Editing a nanobody against an actinomycete DUF7660 protein

The target was a DUF7660 domain-containing protein from Actinomycetes, possibly one domain of it: MTMPAPDLSGITSRQELAAYLLRLAQRVEQGEIRQENEQSVDYVKAAAYWTRSMHGFFANQGKETPEQPDWALIAMIFSAAFIYE

The starting binder was a 125-residue nanobody: QVQLVESGGGSVQAGGSLRLSCAASGTIGGIFVMGWFRQAPGKEREGVAALNLLEGSTYYADSVKGRFTVSLDNAKNTVYLQMNSLKPEDTALYYCAARALGRRSSGSAGSSIYWGQGTQVTVSA

Backbone model:
């Protein structure tokens, strides 16, 4: 009944992460994803702020915040940084 | 912050088609999922179709697979639901929904769900 949440759990290797990041960049370039943080410094800041506060994102989905980084979490940080204001 | 306005509902005979539109406005930059839900009289609201903007994936309820297509026009901030081969059981109030990341000012990366007011679809036998 609830809106589906993003699930990047299929990203389990550095090769899959790299492929995902290239697709993500393509989608931004093609206008499929809004780029709210157009300057690279602002993008990095957004990544930092989202990472510090990510517990809210996982809690809204009934999930624990990951205790260890993995490839999927890295993919999520890169994705969120484009749109986290 | 995010306002969603549906349109395109109406009455159609079984086998017909309709296209629903949902225009998003406001602080739409954080939206990462958009989709459609429906609620028939006396039933619980159910998910119909969704587009995950971060993963690029689509989701469809089994009852509509192959008949409904969700799509997005980012330039117009509008999500569409193309409904083909409509059946009387598709009769429902259709809601647009969006999930957006929380804002930095809240101190949390949580997310919020926004809903439109709904548009009626009626399919007669």
């Amino acid at each position: 009944m609830t809106m589906p949440a993003p699930d990047l759990s299929g990203i389990t290797s550095r090769q899959e992460l790299a492929a995902y990041l290239l697709r993500l960049a393509q989608r931004v370039e093609q206008g499929e994803i809004r780029q709210e943080n157009e300057q690279s410094v602002d993008y990095v800041k957004a990544a930092a702020y989202w990472t510090r506060s990510m517990h809210g994102f996982f809690a809204n989905q009934g999930k624990e915040t990951p205790e260890q980084p993995d490839w999927a979490l890295i993919a999520m940080i890169f994705s969120a940084a484009f749109i986290y204001e | 912050q995010v306002q969603l306005v549906e349109s395109g509902g109406g009455s159609v005979q079984a086998g017909g088609s309709l296209r629903l539109s949902c225009a998003a406005s406001g602080t739409i930059g954080g939206i990462f999922v958009m989709g459609w839900f429906r609620q028939a009289p006396g039933k619980e609201r159910e998910g119909v179709a969704a587009l995950n903007l971060l993963e690029g994936s689509t989701y469809y309820a089994d009852s509509v697979k192959g008949r409904f297509t969700v799509s997005l026009d980012n330039a117009k901030n509008t999500v569409y639901l193309q409904m083909n081969s409509l059946k009387p059981e598709d009769t429902a109030l259709y809601y647009c929904a969006a999930r957006a990341l929380g804002r930095r000012s809240s101190g949390s990366a949580g997310s919020s769900i926004y809903w439109g007011q709904g548009t009626q679809v009626t399919v007669s036998a």

Numbering is sequential along each chain. In the starting model, the target's N-terminal loop, including M3, P4 and P6, lay against the nanobody's CDRs and framework. CDR2 also reached target Y20, R27 and S79, while CDR3 covered the helical stretch from target A46 to N60 and the C-terminal I83, Y84 and E85.

Nothing here was synthesized or tested; structures and binding effects alike are predictions. Each mutant was built on the best design so far, the baseline, and compared with it.

According to the prediction, N52D+L54I+G56E made the binder better at holding the target, and it became the baseline. All three edits lay in CDR2. D52 packed on target P6 as the asparagine had. I54 gave up contact with target S79 and a backbone hydrogen bond to R27, but gained nonpolar packing on P6, L8 and M76. E56 formed salt bridges with target R23 and R27, though it also sat near the like-charged E32. This mutant alone could not apportion the credit.

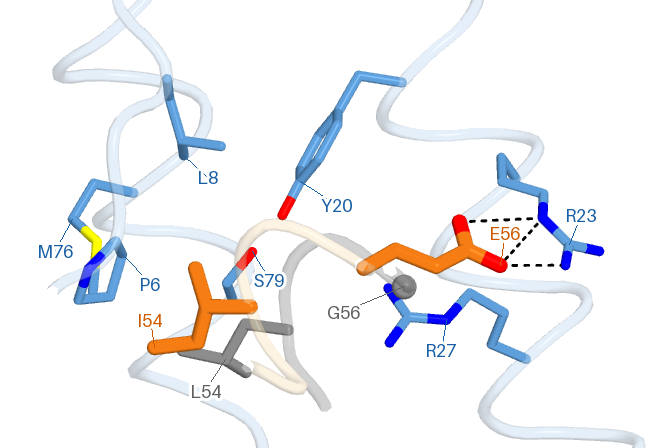
L54I and G56E beside target P6, L8, R23, R27 and M76, with old side chains gray, new ones orange and target residues blue. Here and below, any dashes link polar atoms that lie close in one sampled model; the text counts only contacts that most of the models share.

S108K+S111R greatly weakened the predicted association and was dropped. In CDR3, S108 had grazed target S53, H55, G56 and Y84, and S111 had hydrogen-bonded to N60. The mutant could not be placed reliably. Two long, charged side chains may have crowded the helix, but either could have been responsible.

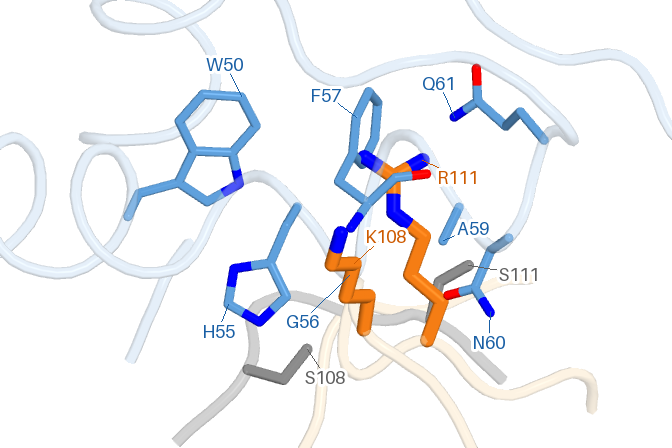
S108K and S111R overlaid on the baseline pose, near target H55, G56, F57 and N60.

In simulations of the complex, the reversion I54L was predicted to bind less favorably, so isoleucine stayed. Leucine kept target P6, M76 and the backbone hydrogen bond to Y20, but traded L8 for S79. Since the two residues are isomers, I infer that shape mattered, with the beta-branched chain fitting this nonpolar patch better.

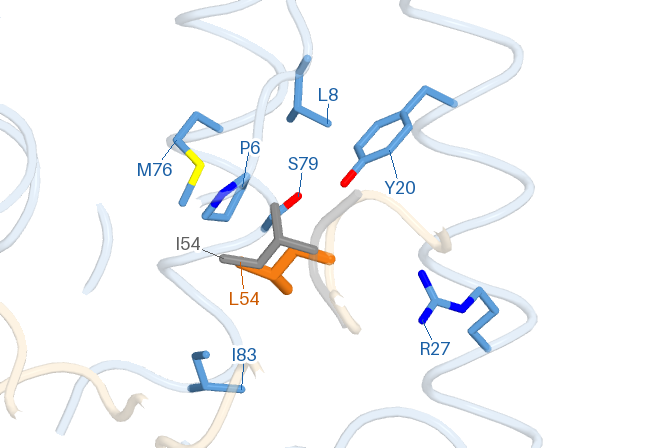
I54L among target P6, L8, Y20, M76 and S79.

The G30S+S111G mutant was a roughly equivalent predicted binder and was not kept. Position 30 in CDR1 only brushed target I83 either way. G111 lost the hydrogen bonds to target N60, while other CDR3 contacts shifted. Those bonds therefore looked dispensable, and their loss alone seems unlikely to explain S108K+S111R.

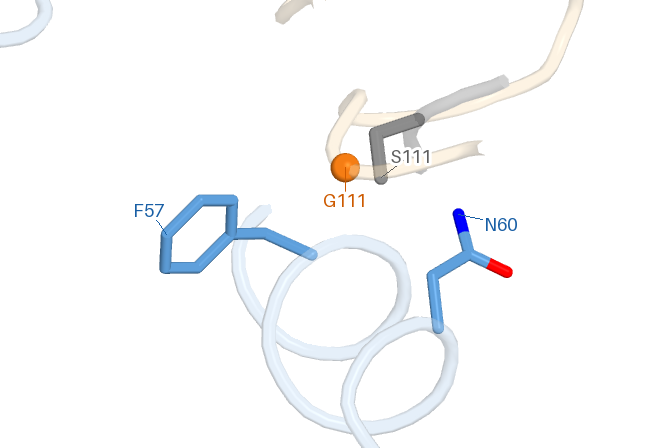
S111G beside target F57 and N60.

L101K was predicted to make the binder much worse at holding the target and was discarded. The CDR3 leucine had packed on target F57, I83 and Y84, whereas the lysine mutant had no dependable binding mode. Putting a charge among these hydrophobic side chains probably cost hydration with little in return.

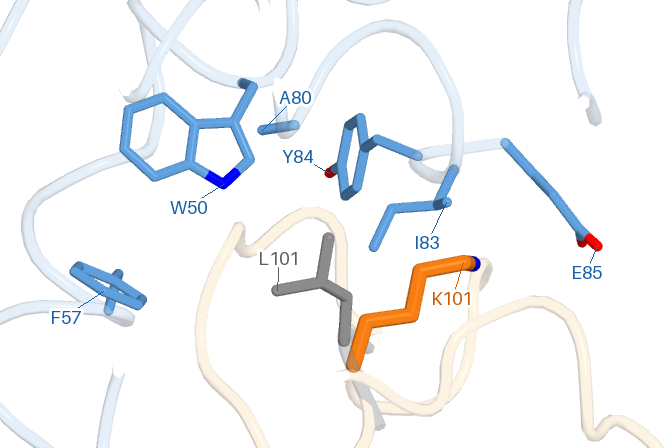
L101K near target W50, F57, I83 and Y84.

I54D+R104K also sharply weakened the modelled association and was set aside. I54 had occupied the nonpolar patch of target P6, L8 and M76. R104 in CDR3 had packed on target A46, Y49, Y84 and E85, hydrogen-bonding to N37 and the C-terminal backbone. No convincing complex emerged. Aspartate suits a greasy patch poorly, and lysine lacks arginine's flat, multiply bonding head, so either edit could have done the damage.

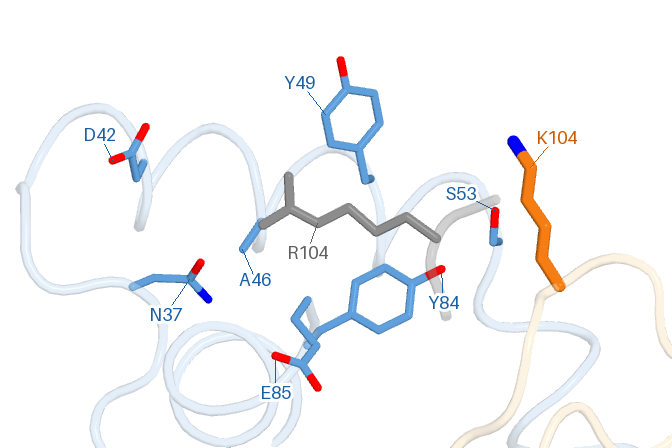
R104K superimposed on the baseline pose, with target N37, A46, Y49, Y84 and E85.

In the simulations, G29S was predicted to bind about as favorably as the baseline and was not adopted. The CDR1 glycine had made only glancing contacts. Serine packed on target E36 and hydrogen-bonded to E85, but such a bond may merely replace one to water.

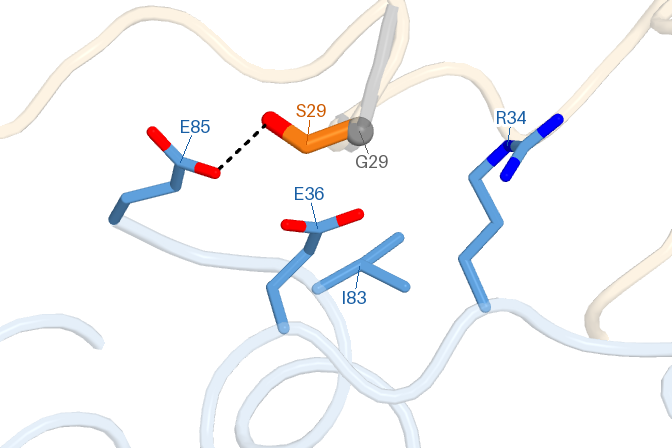
G29S near target R34, E36, I83 and E85.

The M34L+G110R mutant was a stronger predicted binder and became the baseline. L34 in CDR1 just reached target M3, where methionine had made no consistent contact. R110 in CDR3 packed on target G56 and N60, which glycine had only skimmed. Binder F32 also gained target I83, while binder L101 lost target F57. The arginine's added packing is a plausible cause, but neither edit was tried alone.

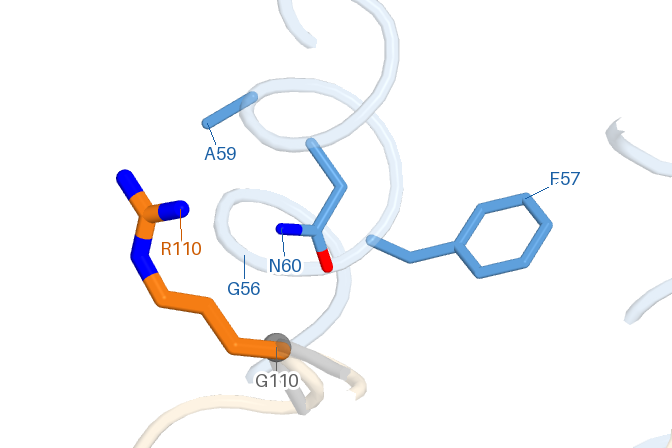
G110R beside target G56, F57, A59 and N60.

According to the prediction, E56G left the binder no better or worse, and glutamate was retained. Glycine removed the salt bridges with target R23 and R27, but also the like-charge approach to E32, and binder I54 gained a backbone hydrogen bond to target R27. These changes may have cancelled. Either way, the salt bridges appeared to give little net benefit.

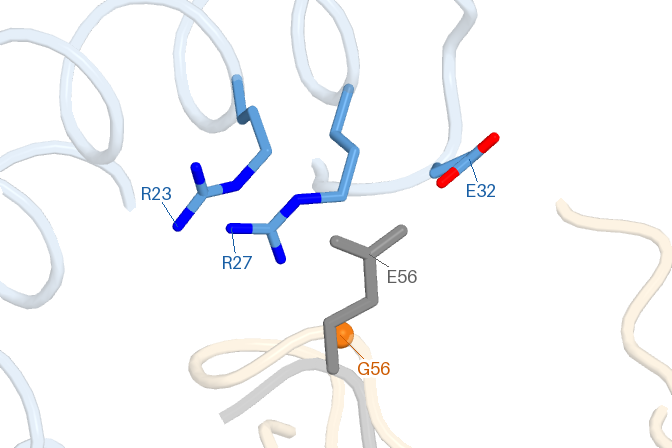
E56G facing target R23, R27 and E32.

A98V weakened the computed association and was dropped. Both residues at this CDR3 position barely reached target M3, and binder L101 even regained target F57. The contacts do not explain the loss.

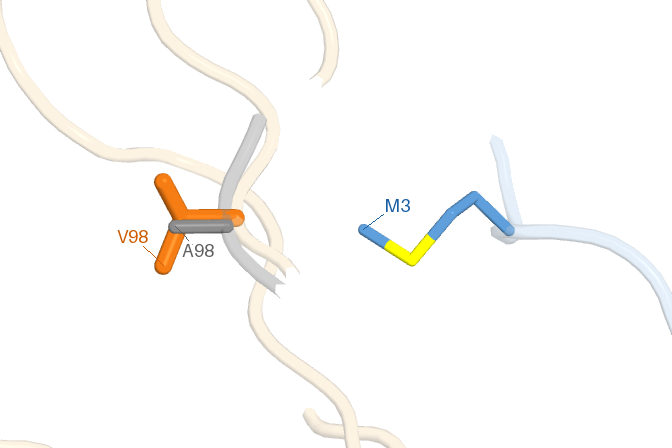
A98V near target M3.

In the simulated complex, E55S was predicted to bind more favorably and was carried forward. The CDR2 glutamate had packed against target D7, putting two negative charges together, whereas serine only brushed D7 and L8. Binder D52 gained a hydrogen bond to the backbone of target D7, and the I54 backbone gained one to target R27, although binder F32 and N74 each lost a contact. Relieving the repulsion probably let CDR2 settle better.

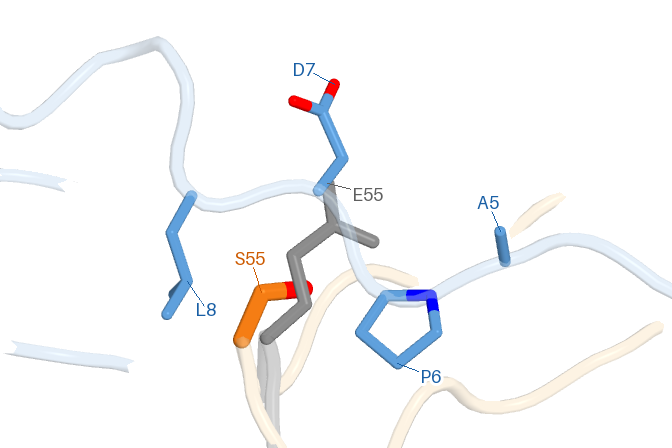
E55S alongside target A5, P6, D7 and L8.

The G29R mutant was a weaker predicted binder and was not kept. Where glycine had hardly touched, arginine made salt bridges with target E36 and E85, but also pressed against the positively charged R34. That repulsion, with the cost of ordering a long side chain, may have outweighed the ion pairs.

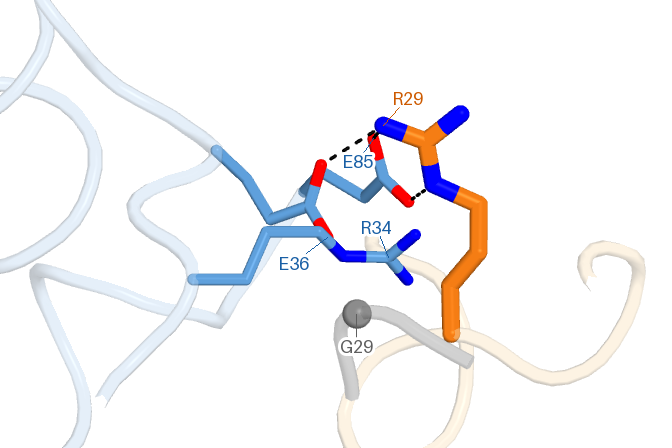
G29R among target R34, E36 and E85.

G35A was predicted to make the binder neither better nor worse, and the baseline stood. The added methyl in CDR1 turned a grazing contact with target M3 into packing, apparently too small a gain to matter.

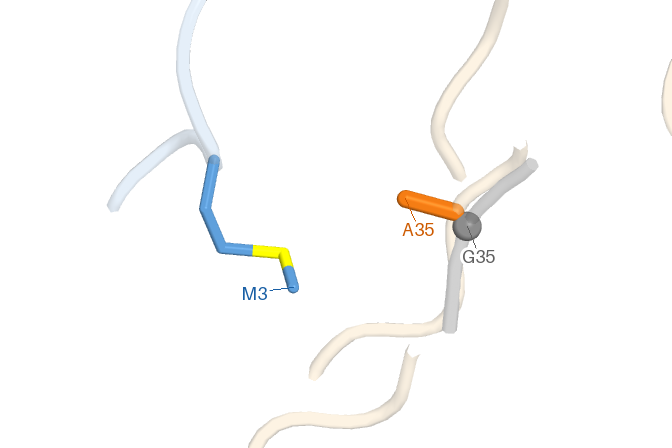
G35A next to target M3.

L53W+R104Y+R110S greatly weakened the predicted association and was discarded. W53 kept the backbone hydrogen bond to target R27, and S110 still packed on target G56. Y104 retained target Y49, Y84 and E85 but lost A46 and the hydrogen bond to the Y84 backbone. Binder D52 and I54 also lost their bonds to target D7 and R27. With both CDR2 and CDR3 disturbed, no single edit could be blamed.

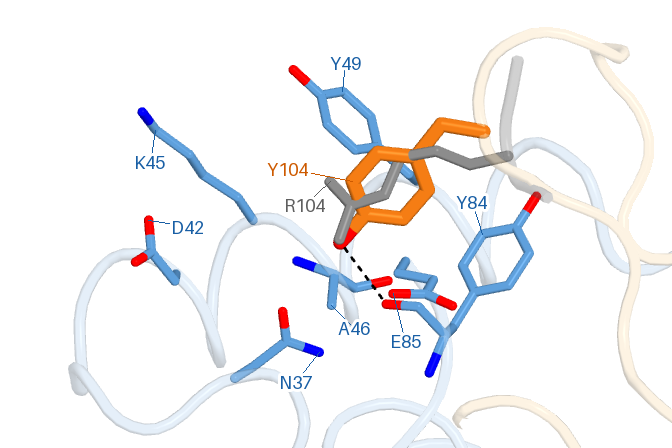
R104Y near target N37, A46, Y49, Y84 and E85.

In the simulations, Y59N was predicted to bind less favorably, so tyrosine stayed. The CDR2 ring had packed on target P4, while asparagine made no lasting contact. Aromatic rings pair well with proline, and losing that pairing is the likely explanation.

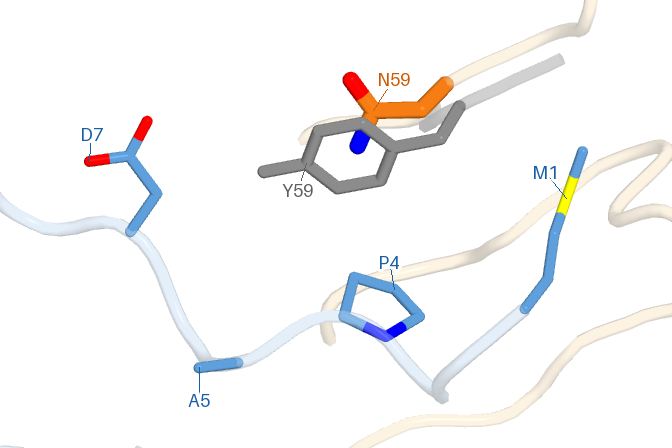
Y59N beside target M1, P4, A5 and D7.

The F32L mutant was a stronger predicted binder and became the baseline. Leucine at this CDR1 position kept target P6 but lost F57. Meanwhile binder V33 gained target P6, and binder R99 gained hydrogen bonds to the backbone of target M3 and P4. The smaller side chain may have let the target's N-terminal loop seat more closely.

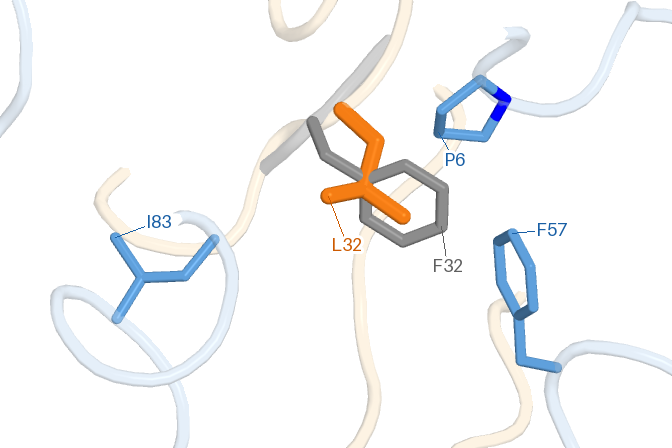
F32L near target P6, F57 and I83.

According to the prediction, I54M+R103Y+R104F made the binder worse at holding the target, and it was dropped. M54 kept target P6, L8 and M76, swapped S79 for A80 and lost the backbone bond to R27. Y103 packed on target E85, which arginine had only grazed. F104 kept target Y49, Y84 and E85 but lost A46 and the hydrogen bond to N37. The lost polar contacts may have outweighed the new packing, though the edits were not separated.

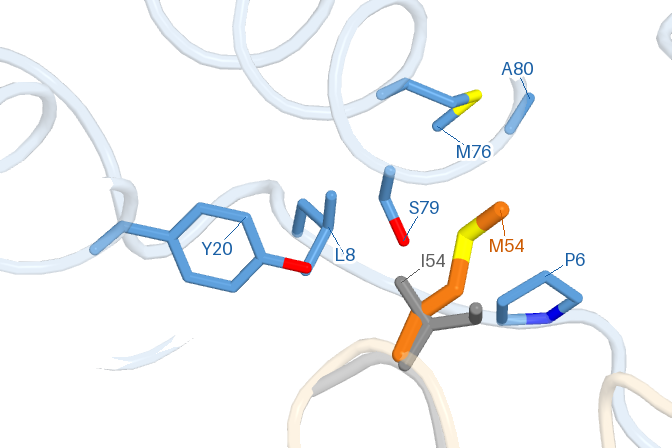
I54M among target P6, L8, Y20, M76, S79 and A80.

The best design overall carried F32L+M34L+N52D+L54I+E55S+G56E+G110R. It had a confidently modelled interface and was predicted to bind far better than the start.

Its sequence was: QVQLVESGGGSVQAGGSLRLSCAASGTIGGILVLGWFRQAPGKEREGVAALDLISESTYYADSVKGRFTVSLDNAKNTVYLQMNSLKPEDTALYYCAARALGRRSSGSARSSIYWGQGTQVTVSA

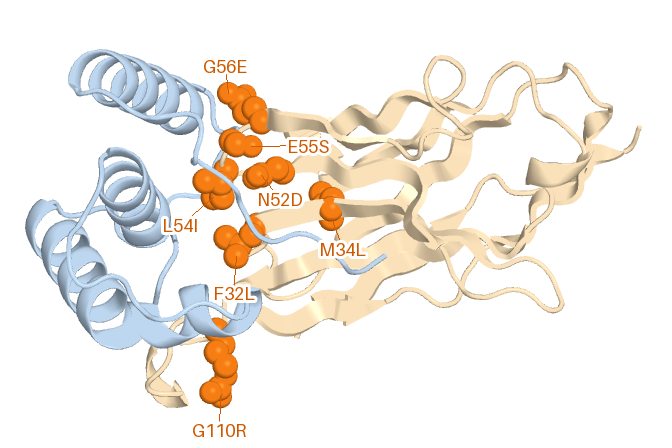
The whole final complex, with the target pale blue, the binder pale orange and side chains that differ from the start as orange spheres.

The predictions favor a binder that cradles the target's N-terminal M3, P4 and P6 with nonpolar surface and hydrogen-bonds to that loop's backbone through binder D52 and R99. On the binder, they prefer leucine to phenylalanine at 32, tyrosine to asparagine at 59, and isoleucine to leucine at 54, facing target P6, L8 and M76. At the target's C-terminus, they favor a hydrophobic residue at binder 101, against I83 and Y84. Binder R104 looks worth keeping, although it was only ever replaced alongside other edits, and binder L34 and R110 are supported only as a pair.

The models argue against an acid at binder 55 beside target D7, lysine at binder 101, valine at 98, arginine at 29, and long basic residues at 108 and 111 together. Added salt bridges brought no clear predicted gain where the target presented mixed charges. Close nonpolar fit and removing a like-charge contact appeared to count for more.